# Designing a minibinder against a Leucothrix ribosomal subunit interface protein

The target is a ribosomal subunit interface protein from Leucothrix, or possibly one domain of it.

Target sequence: MQTTIHSNDFTLTDALENFIKQQVSQSMAKCSDKIESLKIRLKDVNDPKQVKECSVEVRLAHQAPIVVSKRSDNAYASIREAVSRASRTTLRRVKKRRVKKAGLQL

Starting binder sequence: HNYGGLSRAEYERRVRRIVSNLRRFVRAGMSPREFVDEVLRLVPSLDAAERILDEMEARGFPDRYIDEAQERYSRVMLRRERRAAQ

The predicted pose of the binder on its target:
């Protein structure tokens, strides 16, 4: 599973980068074998000020990508929330595909 | 801080009110496709749509409604990203 972080016009400190990698490792572990790549985008939303946006694009083999996005006053919170929702959404997609593959030839 | 011109409290109250109204549509038998059309009509922004998805999960909406909404949201977001990259 490859992770790419895009932070144009956003200051990406080493601490924040390490936090992102830790969140991805912890939250996406159960579905990491189904994920080809993650693209994480960080943005300062200029209006309103002090809003940090994290979006996560999950690319899956042979399926449409999943996109989630979260905003918070705190960059760490926006990242945690976005990765957490990406994980839940991916697991739901994987569960649905397993049911379809396991017994339903429609 | 600012959520599309609303305070955080106003934003959260609006999200909860929208979700309460949408639950009534599910109970009345609205199809997942019609339901998602209503979600998109009622929400003030795509950020609000993401918050509504979270609230639907928390309140136990049927998976077919959540899945339909999530697929529509992802498709809209990918189109906007493509246009922004042009």
């Amino acid at each position: 599973m490859q992770t790419t972080i895009h932070s144009n016009d956003f200051t990406l400190t080493d601490a924040l980068e390490n936090f992102i990698k830790q969140q991805v490792s912890q939250s996406m572990a159960k579905c990491s074998d189904k994920i080809e790549s993650l693209k994480i985008r960080l943005k300062d939303v200029n209006d309103p000020k002090q809003v940090k946006e994290c979006s996560v694009e999950v690319r899956l083999a042979h399926q449409a990508p999943i996109v989630v996005s979260k905003r918070s006053d705190n960059a760490y919170a926006s990242i945690r929330e976005a990765v957490s929702r990406a994980s839940r959404t991916t697991l739901r997609r994987v569960k649905k595909r397993r049911v379809k593959k396991a017994g339903l030839q429609l | 801080h600012n959520y599309g011109g609303l305070s955080r409290a106003e934003y959260e109250r609006r999200v909860r009110r929208i979700v309460s109204n949408l639950r009534r549509f599910v109970r009345a038998g609205m199809s997942p496709r019609e339901f998602v059309d209503e979600v998109l009509r009622l929400v003030p922004s795509l950020d609000a749509a993401e918050r509504i998805l979270d609230e639907m999960e928390a309140r136990g909406f049927p998976d077919r409604y959540i899945d339909e909404a999530q697929e529509r949201y992802s498709r809209v977001m990918l189109r906007r990203e493509r246009r922004a990259a042009q």

All structures and binding outcomes described here are computed predictions, not experimental measurements.

## 1. E50K

The replacement E50K, in the binder's third helix, makes the design far less likely to bind, by the model. In the starting design, E50 rests against the target's S69 and K70 and forms a salt bridge with its R85. With lysine there, the binder has no reliably predicted position on the target, so no new contacts can be read. A reasonable inference is that an acid suits this positively charged neighborhood, whereas lysine both gives up the attraction and adds repulsion. The starting design is kept.

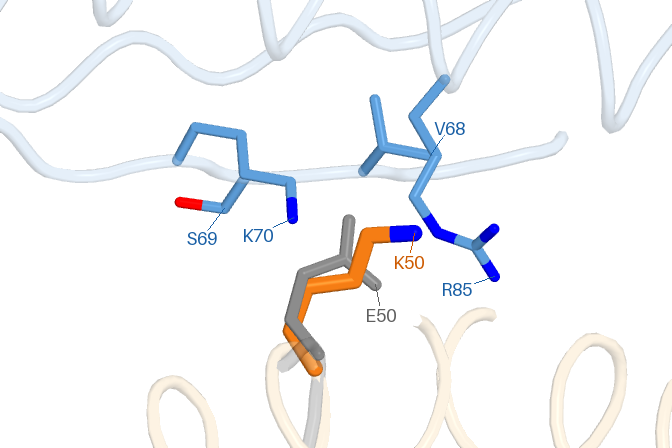
E50K, with the mutant overlaid on the earlier pose, showing the old side chain in gray, the new one in orange, and target residues V68, S69, K70 and R85 in blue. Throughout, dashed lines are the polar contacts of just the one model drawn; only those that persist from model to model count as bonds in the text.

## 2. D63E

With D63E, in the fourth helix, the mutant ranks about level with the starting design. D63 only grazes the target's R92, while glutamate, with the same charge and one more carbon, lies properly against it. Elsewhere, the binder's E50 loses its contact with target K70. The gain and loss may offset each other, or both may be minor. The replacement is not carried forward.

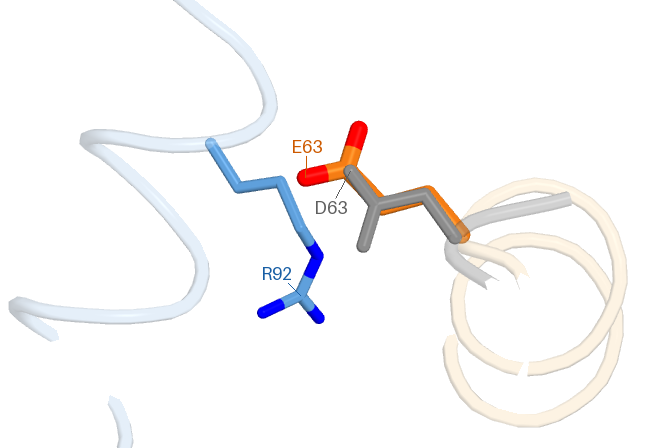
D63E beside the target's R92.

## 3. I66Q

I66Q, also in the fourth helix, ranks higher than the starting design. The binder's isoleucine makes only glancing contact with target R92, but glutamine settles against it. The binder's E57 also gains packing against target R88.

Arginine has a long stem ending in a charged group that donates hydrogen bonds. A flexible, polar glutamine is plausibly a better neighbor for it than a branched hydrocarbon. This mutant becomes the best design so far.

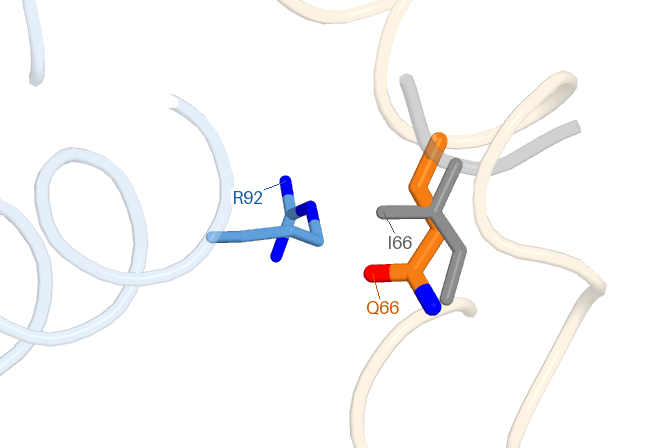
I66Q beside the target's R92.

## 4. E57D

Shortening the binder's E57 to aspartate, E57D, gives a mutant that ranks far lower than the best design so far. In that design, this third-helix glutamate packs against target R88 and forms a salt bridge with it. Aspartate retains the bridge and adds one to target R85, but the packing is gone.

Judging by salt bridges alone would therefore mislead. The shorter side chain may have to reach its partners with poorer geometry, although the contacts do not account for so large a drop. E57 stays.

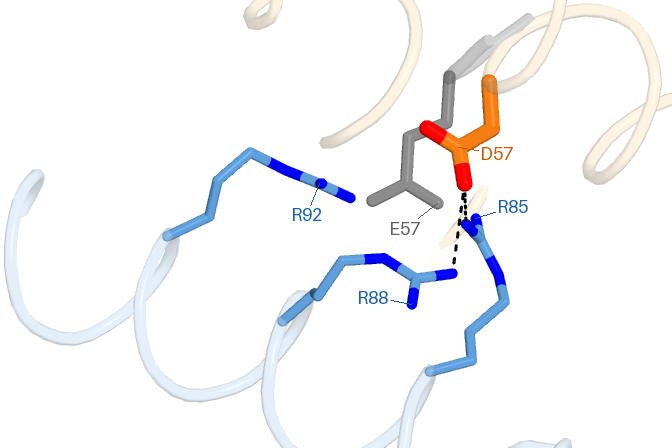
E57D among the target's R85, R88 and R92.

## 5. L53M

L53M leaves the design about as likely to bind as before, by the model. This third-helix leucine just brushes the target's R85, and methionine does the same. Both are hydrophobic and similar in size, and the extra flexibility of methionine finds nothing new to engage. Leucine is retained.

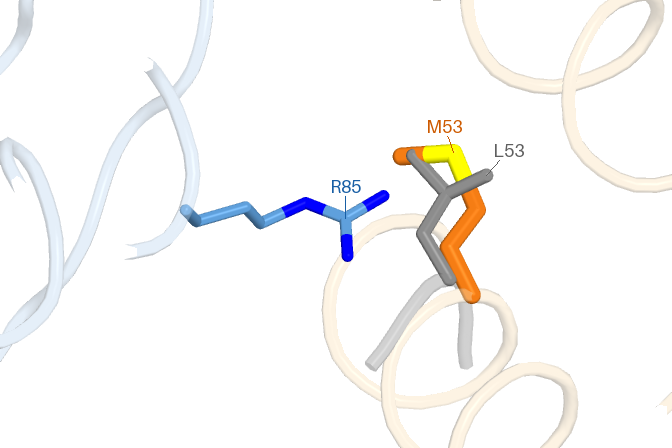
L53M near the target's R85.

## 6. Q70S and L78I

Together, the fourth-helix replacements Q70S and L78I rank lower than the best design so far. The binder's Q70 hydrogen bonds to the backbone of target V67 and to R85, and packs against T89. The much shorter serine loses those bonds and only skims target I66 and T89. At position 78, leucine contacts the target's E57, P65 and V67, while isoleucine keeps P65 and V67.

Elsewhere, binder L53 gains a backbone hydrogen bond with target R85, and binder D67 loses its salt bridge to target K96. Losing glutamine's reach to the edge of a target strand looks costly, but the two replacements are not tested separately, so neither can be assigned the blame. Both are dropped.

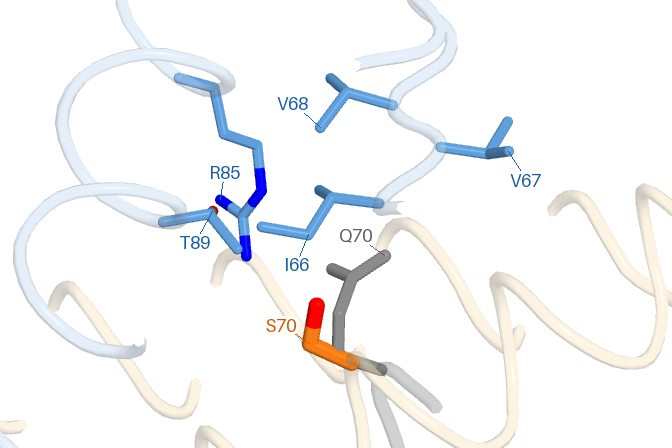
Q70S with the target's I66, V67, V68, R85 and T89.

## 7. L78E

By the model, L78E makes the binder less likely to bind. Leucine lies against the target's P65, V67 and E57. Glutamate keeps the P65 contact and forms a salt bridge with target R59, but it loses V67 and brings its negative charge close to the target's own E57.

The new bridge apparently does not repay the lost hydrophobic contact and the repulsion. Even on a target rich in arginine, an acid has to suit its immediate surroundings. L78 remains.

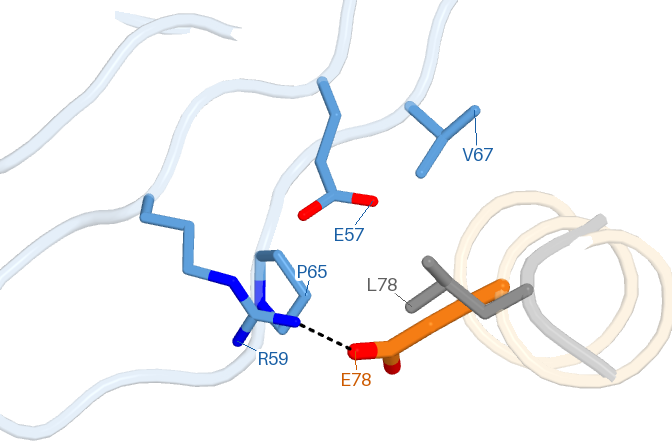
L78E with the target's E57, R59, P65 and V67.

## 8. V19R

The mutant carrying V19R, in the binder's first helix, ranks about the same as the best design so far. Neither valine nor arginine makes lasting contact with the target. That separation probably explains why such a large change in size and charge has so little effect. It is not kept.

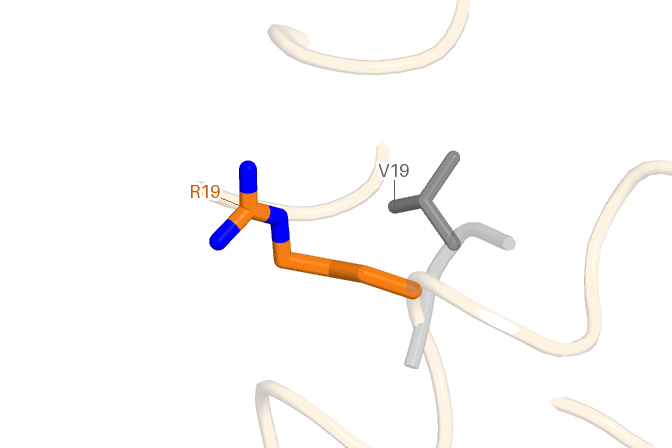
V19R, with no target residue close enough to be drawn.

## 9. D67N

Replacing the fourth-helix D67 with asparagine, D67N, makes the design more likely to bind, by the model. Aspartate forms salt bridges with the target's R92 and K96. Asparagine gives these up, instead packing against R92 and hydrogen bonding to its backbone. The binder's D63 meanwhile gains a salt bridge with target K95.

Asparagine is nearly the same shape as aspartate, but its amide can donate a hydrogen bond as well as accept one. A close fit may be worth more here than exposed salt bridges, which compete with water. D67N joins I66Q in the best design so far.

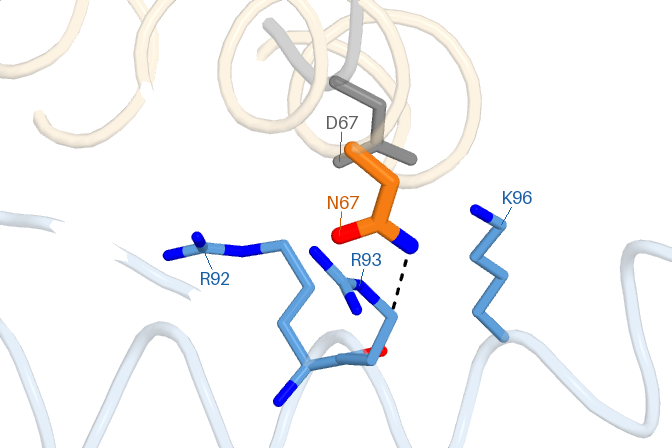
D67N with the target's R92, R93 and K96.

## 10. P62S and M77F

The mutant combining P62S and M77F ranks higher than the best design so far. Position 62 lies in the loop before the binder's fourth helix and has no sustained target contact as either proline or serine. Within that helix, M77 packs only against target V67, whereas phenylalanine spreads across S55, V67 and S69. A broad, flat ring seems well suited to this strand surface, where the small serines leave room.

Elsewhere, binder H1 comes to rest on target P48, and binder Q70 on target I66. Binder R51 no longer sits near the like-charged target K70, and binder L78 loses contact with target E57. The ring is the more visible explanation, but removing a proline can alter the backbone, so the gain belongs to the pair. Both replacements are carried forward.

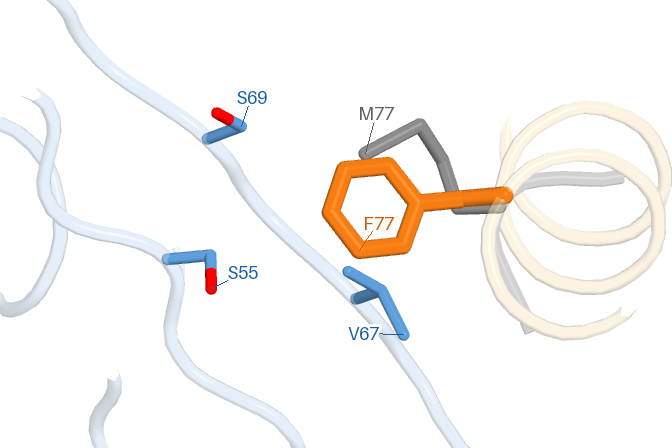
M77F with the target's S55, V67 and S69.

## 11. E57D

E57D, now made on the updated binder, ranks lower than the best design so far. Here the binder's glutamate forms salt bridges with the target's R85, R88 and R92, and aspartate keeps the same partners. The contacts therefore do not explain the loss. As in mutant 4, the longer side chain may simply meet the arginines more comfortably. Glutamate is kept.

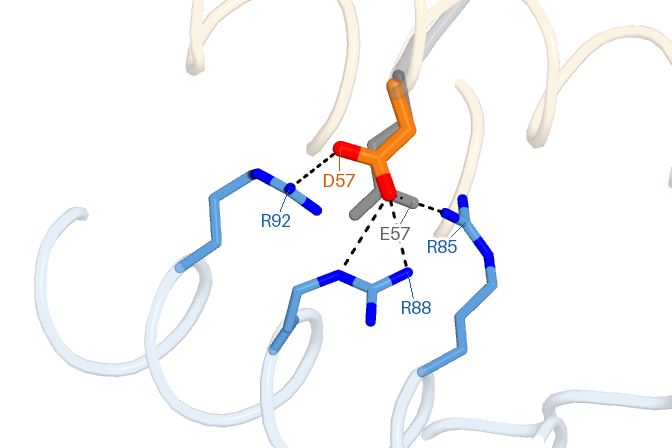
E57D with the target's R85, R88 and R92.

## 12. E50I

With E50I, the design is much less likely to bind, by the model. In the best design so far, the binder's E50 packs against target S69 and has no salt bridge, so it could look dispensable. Yet with isoleucine, the model finds no dependable placement for the binder.

Isoleucine is uncharged, so the repulsion suggested for lysine in mutant 1 cannot explain both results. What the two share is the removal of glutamate, whose shape and negative charge may suit the area near target K70 and R85 even without a direct bridge. E50 is retained.

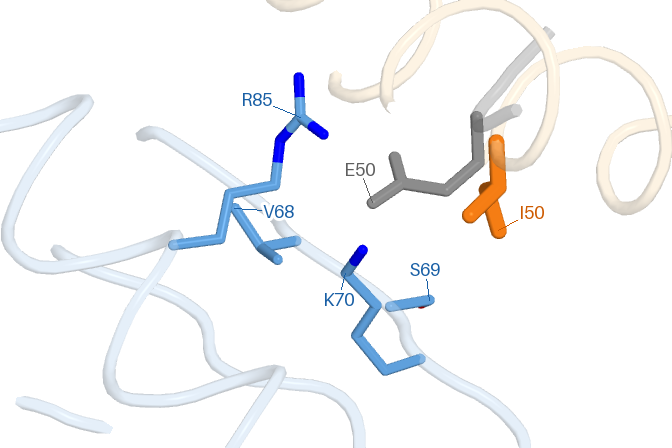
E50I with the target's V68, S69, K70 and R85.

## 13. F25Y

F25Y, in the first helix, leaves the ranking essentially unchanged. The replacement adds a hydroxyl to a ring that makes no persistent target contact before or after. The binder's H1 slips off target P48, which suggests that this contact at the end of the chain matters little. The best design so far keeps F25.

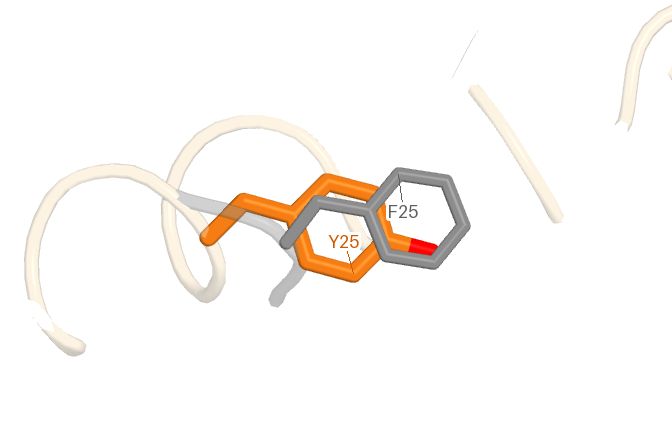
F25Y, with no target residue near enough to appear.

## 14. V19L and E57D

Pairing V19L with E57D produces a mutant that ranks lower. The binder's position 19 stays clear of the target as either valine or leucine. At binder position 57, aspartate holds the salt bridges to target R88 and R92 but loses the one to R85. The binder's R80 also comes close to target R71, bringing positive charges together.

E57D alone gives a similar decline on this same design in mutant 11, so it is probably sufficient to explain the result. Neither replacement is adopted.

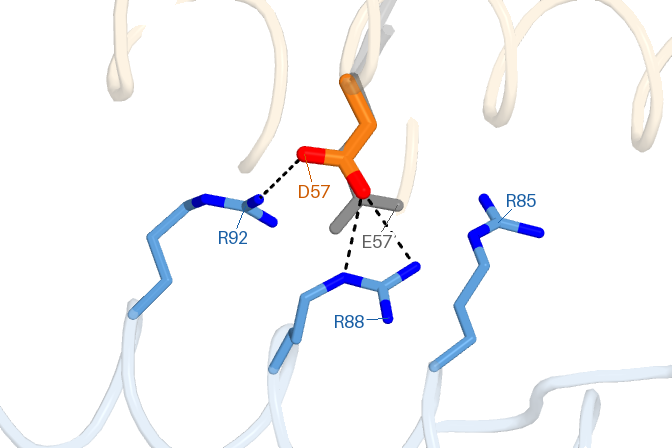
E57D alongside the target's R85, R88 and R92.

## 15. Y73W

The fourth-helix replacement Y73W ranks far lower than the best design so far. Tyrosine lightly touches the target's V67 and S69, while the larger tryptophan makes no stable target contact. Binder S74 loses its packing against target I66, and binder H1 leaves target P48, although binder N67 gains contact with target K96.

The bulkier ring may fit poorly enough to shift the helix against the target strand, though these modest contact changes do not fully explain the size of the drop. Y73 stays.

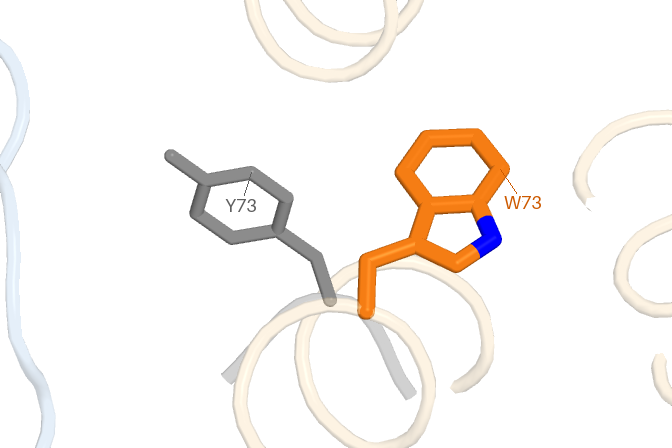
Y73W, with the old binder overlaid on the new pose and no target residue close enough to be drawn.

## 16. E57D and R72H

By the model, E57D together with R72H leaves the binder far less likely to bind. Beforehand, binder E57 bridges to the target's R85, R88 and R92, while R72, in the binder's fourth helix, has no regular target contact. The mutant cannot be placed on the target with any certainty.

The decline exceeds that of E57D alone on this design, so R72H may add to it, perhaps by affecting the binder's own helix or charge. The contacts cannot say, and R72H is not tested alone. Both are discarded.

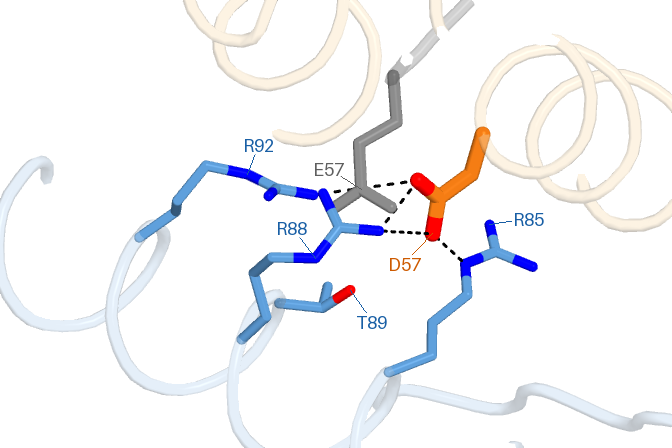
E57D with the target's R85, R88, T89 and R92.

## 17. E57D and F77L

Combining E57D with F77L gives a mutant that ranks far lower. The binder's aspartate keeps the salt bridges to target R85, R88 and R92. Leucine at position 77, however, reaches only target V67, giving up the S55 and S69 contacts of phenylalanine. Binder Q70 also loses its packing against target I66, and binder H1 against target P48.

Because E57D alone costs less on the same design, the comparison suggests that the ring at 77 contributes, in agreement with mutant 10. Neither replacement is kept.

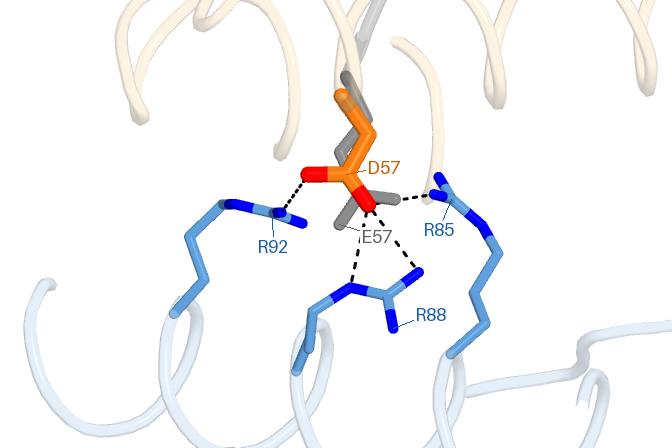
E57D facing the target's R85, R88 and R92.

## The resulting design

The best design overall is mutant 10, which carries P62S, I66Q, D67N and M77F. It ranks far higher than the starting design, and its interface is predicted with confidence.

Final binder sequence: HNYGGLSRAEYERRVRRIVSNLRRFVRAGMSPREFVDEVLRLVPSLDAAERILDEMEARGFSDRYQNEAQERYSRVFLRRERRAAQ

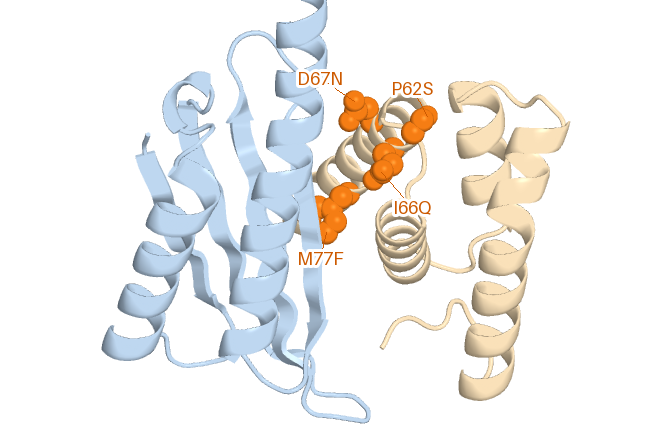
The whole final complex, with the target in pale blue, the binder in pale orange, and side chains that differ from the start as orange spheres.

## What this target wants from a binder

The predictions favor acidic side chains along the binder's third helix, facing the target's positive charges. Binder D47 pairs with target R71, D54 with K70 and R85, and E57 with R85, R88 and R92, although D47 and D54 are never varied. Glutamate is preferred at 57, where every mutant containing aspartate ranks lower, and at 50, where lysine and isoleucine both rank far lower.

Around the target's R92, the predictions favor neutral amides that fit closely. Binder Q66 and N67 both pack against it in the final design, with Q66 adding a hydrogen bond, while D63 supplies a salt bridge.

Along the target's strand, the favored design combines backbone hydrogen bonds with hydrophobic cover. Binder Q70 and S74 bond to the backbone of target V67, the ring of F77 lies across S55, V67 and S69, and L78 covers P65 and V67. The predictions argue against an acid at binder position 78, tryptophan at 73, and the pairing of Q70S with L78I. The single replacements tried at binder positions 19, 25, 53 and 63 make little predicted difference, so the positions to protect first are E50, E57 and the fourth-helix face that meets the target's R92 and V67.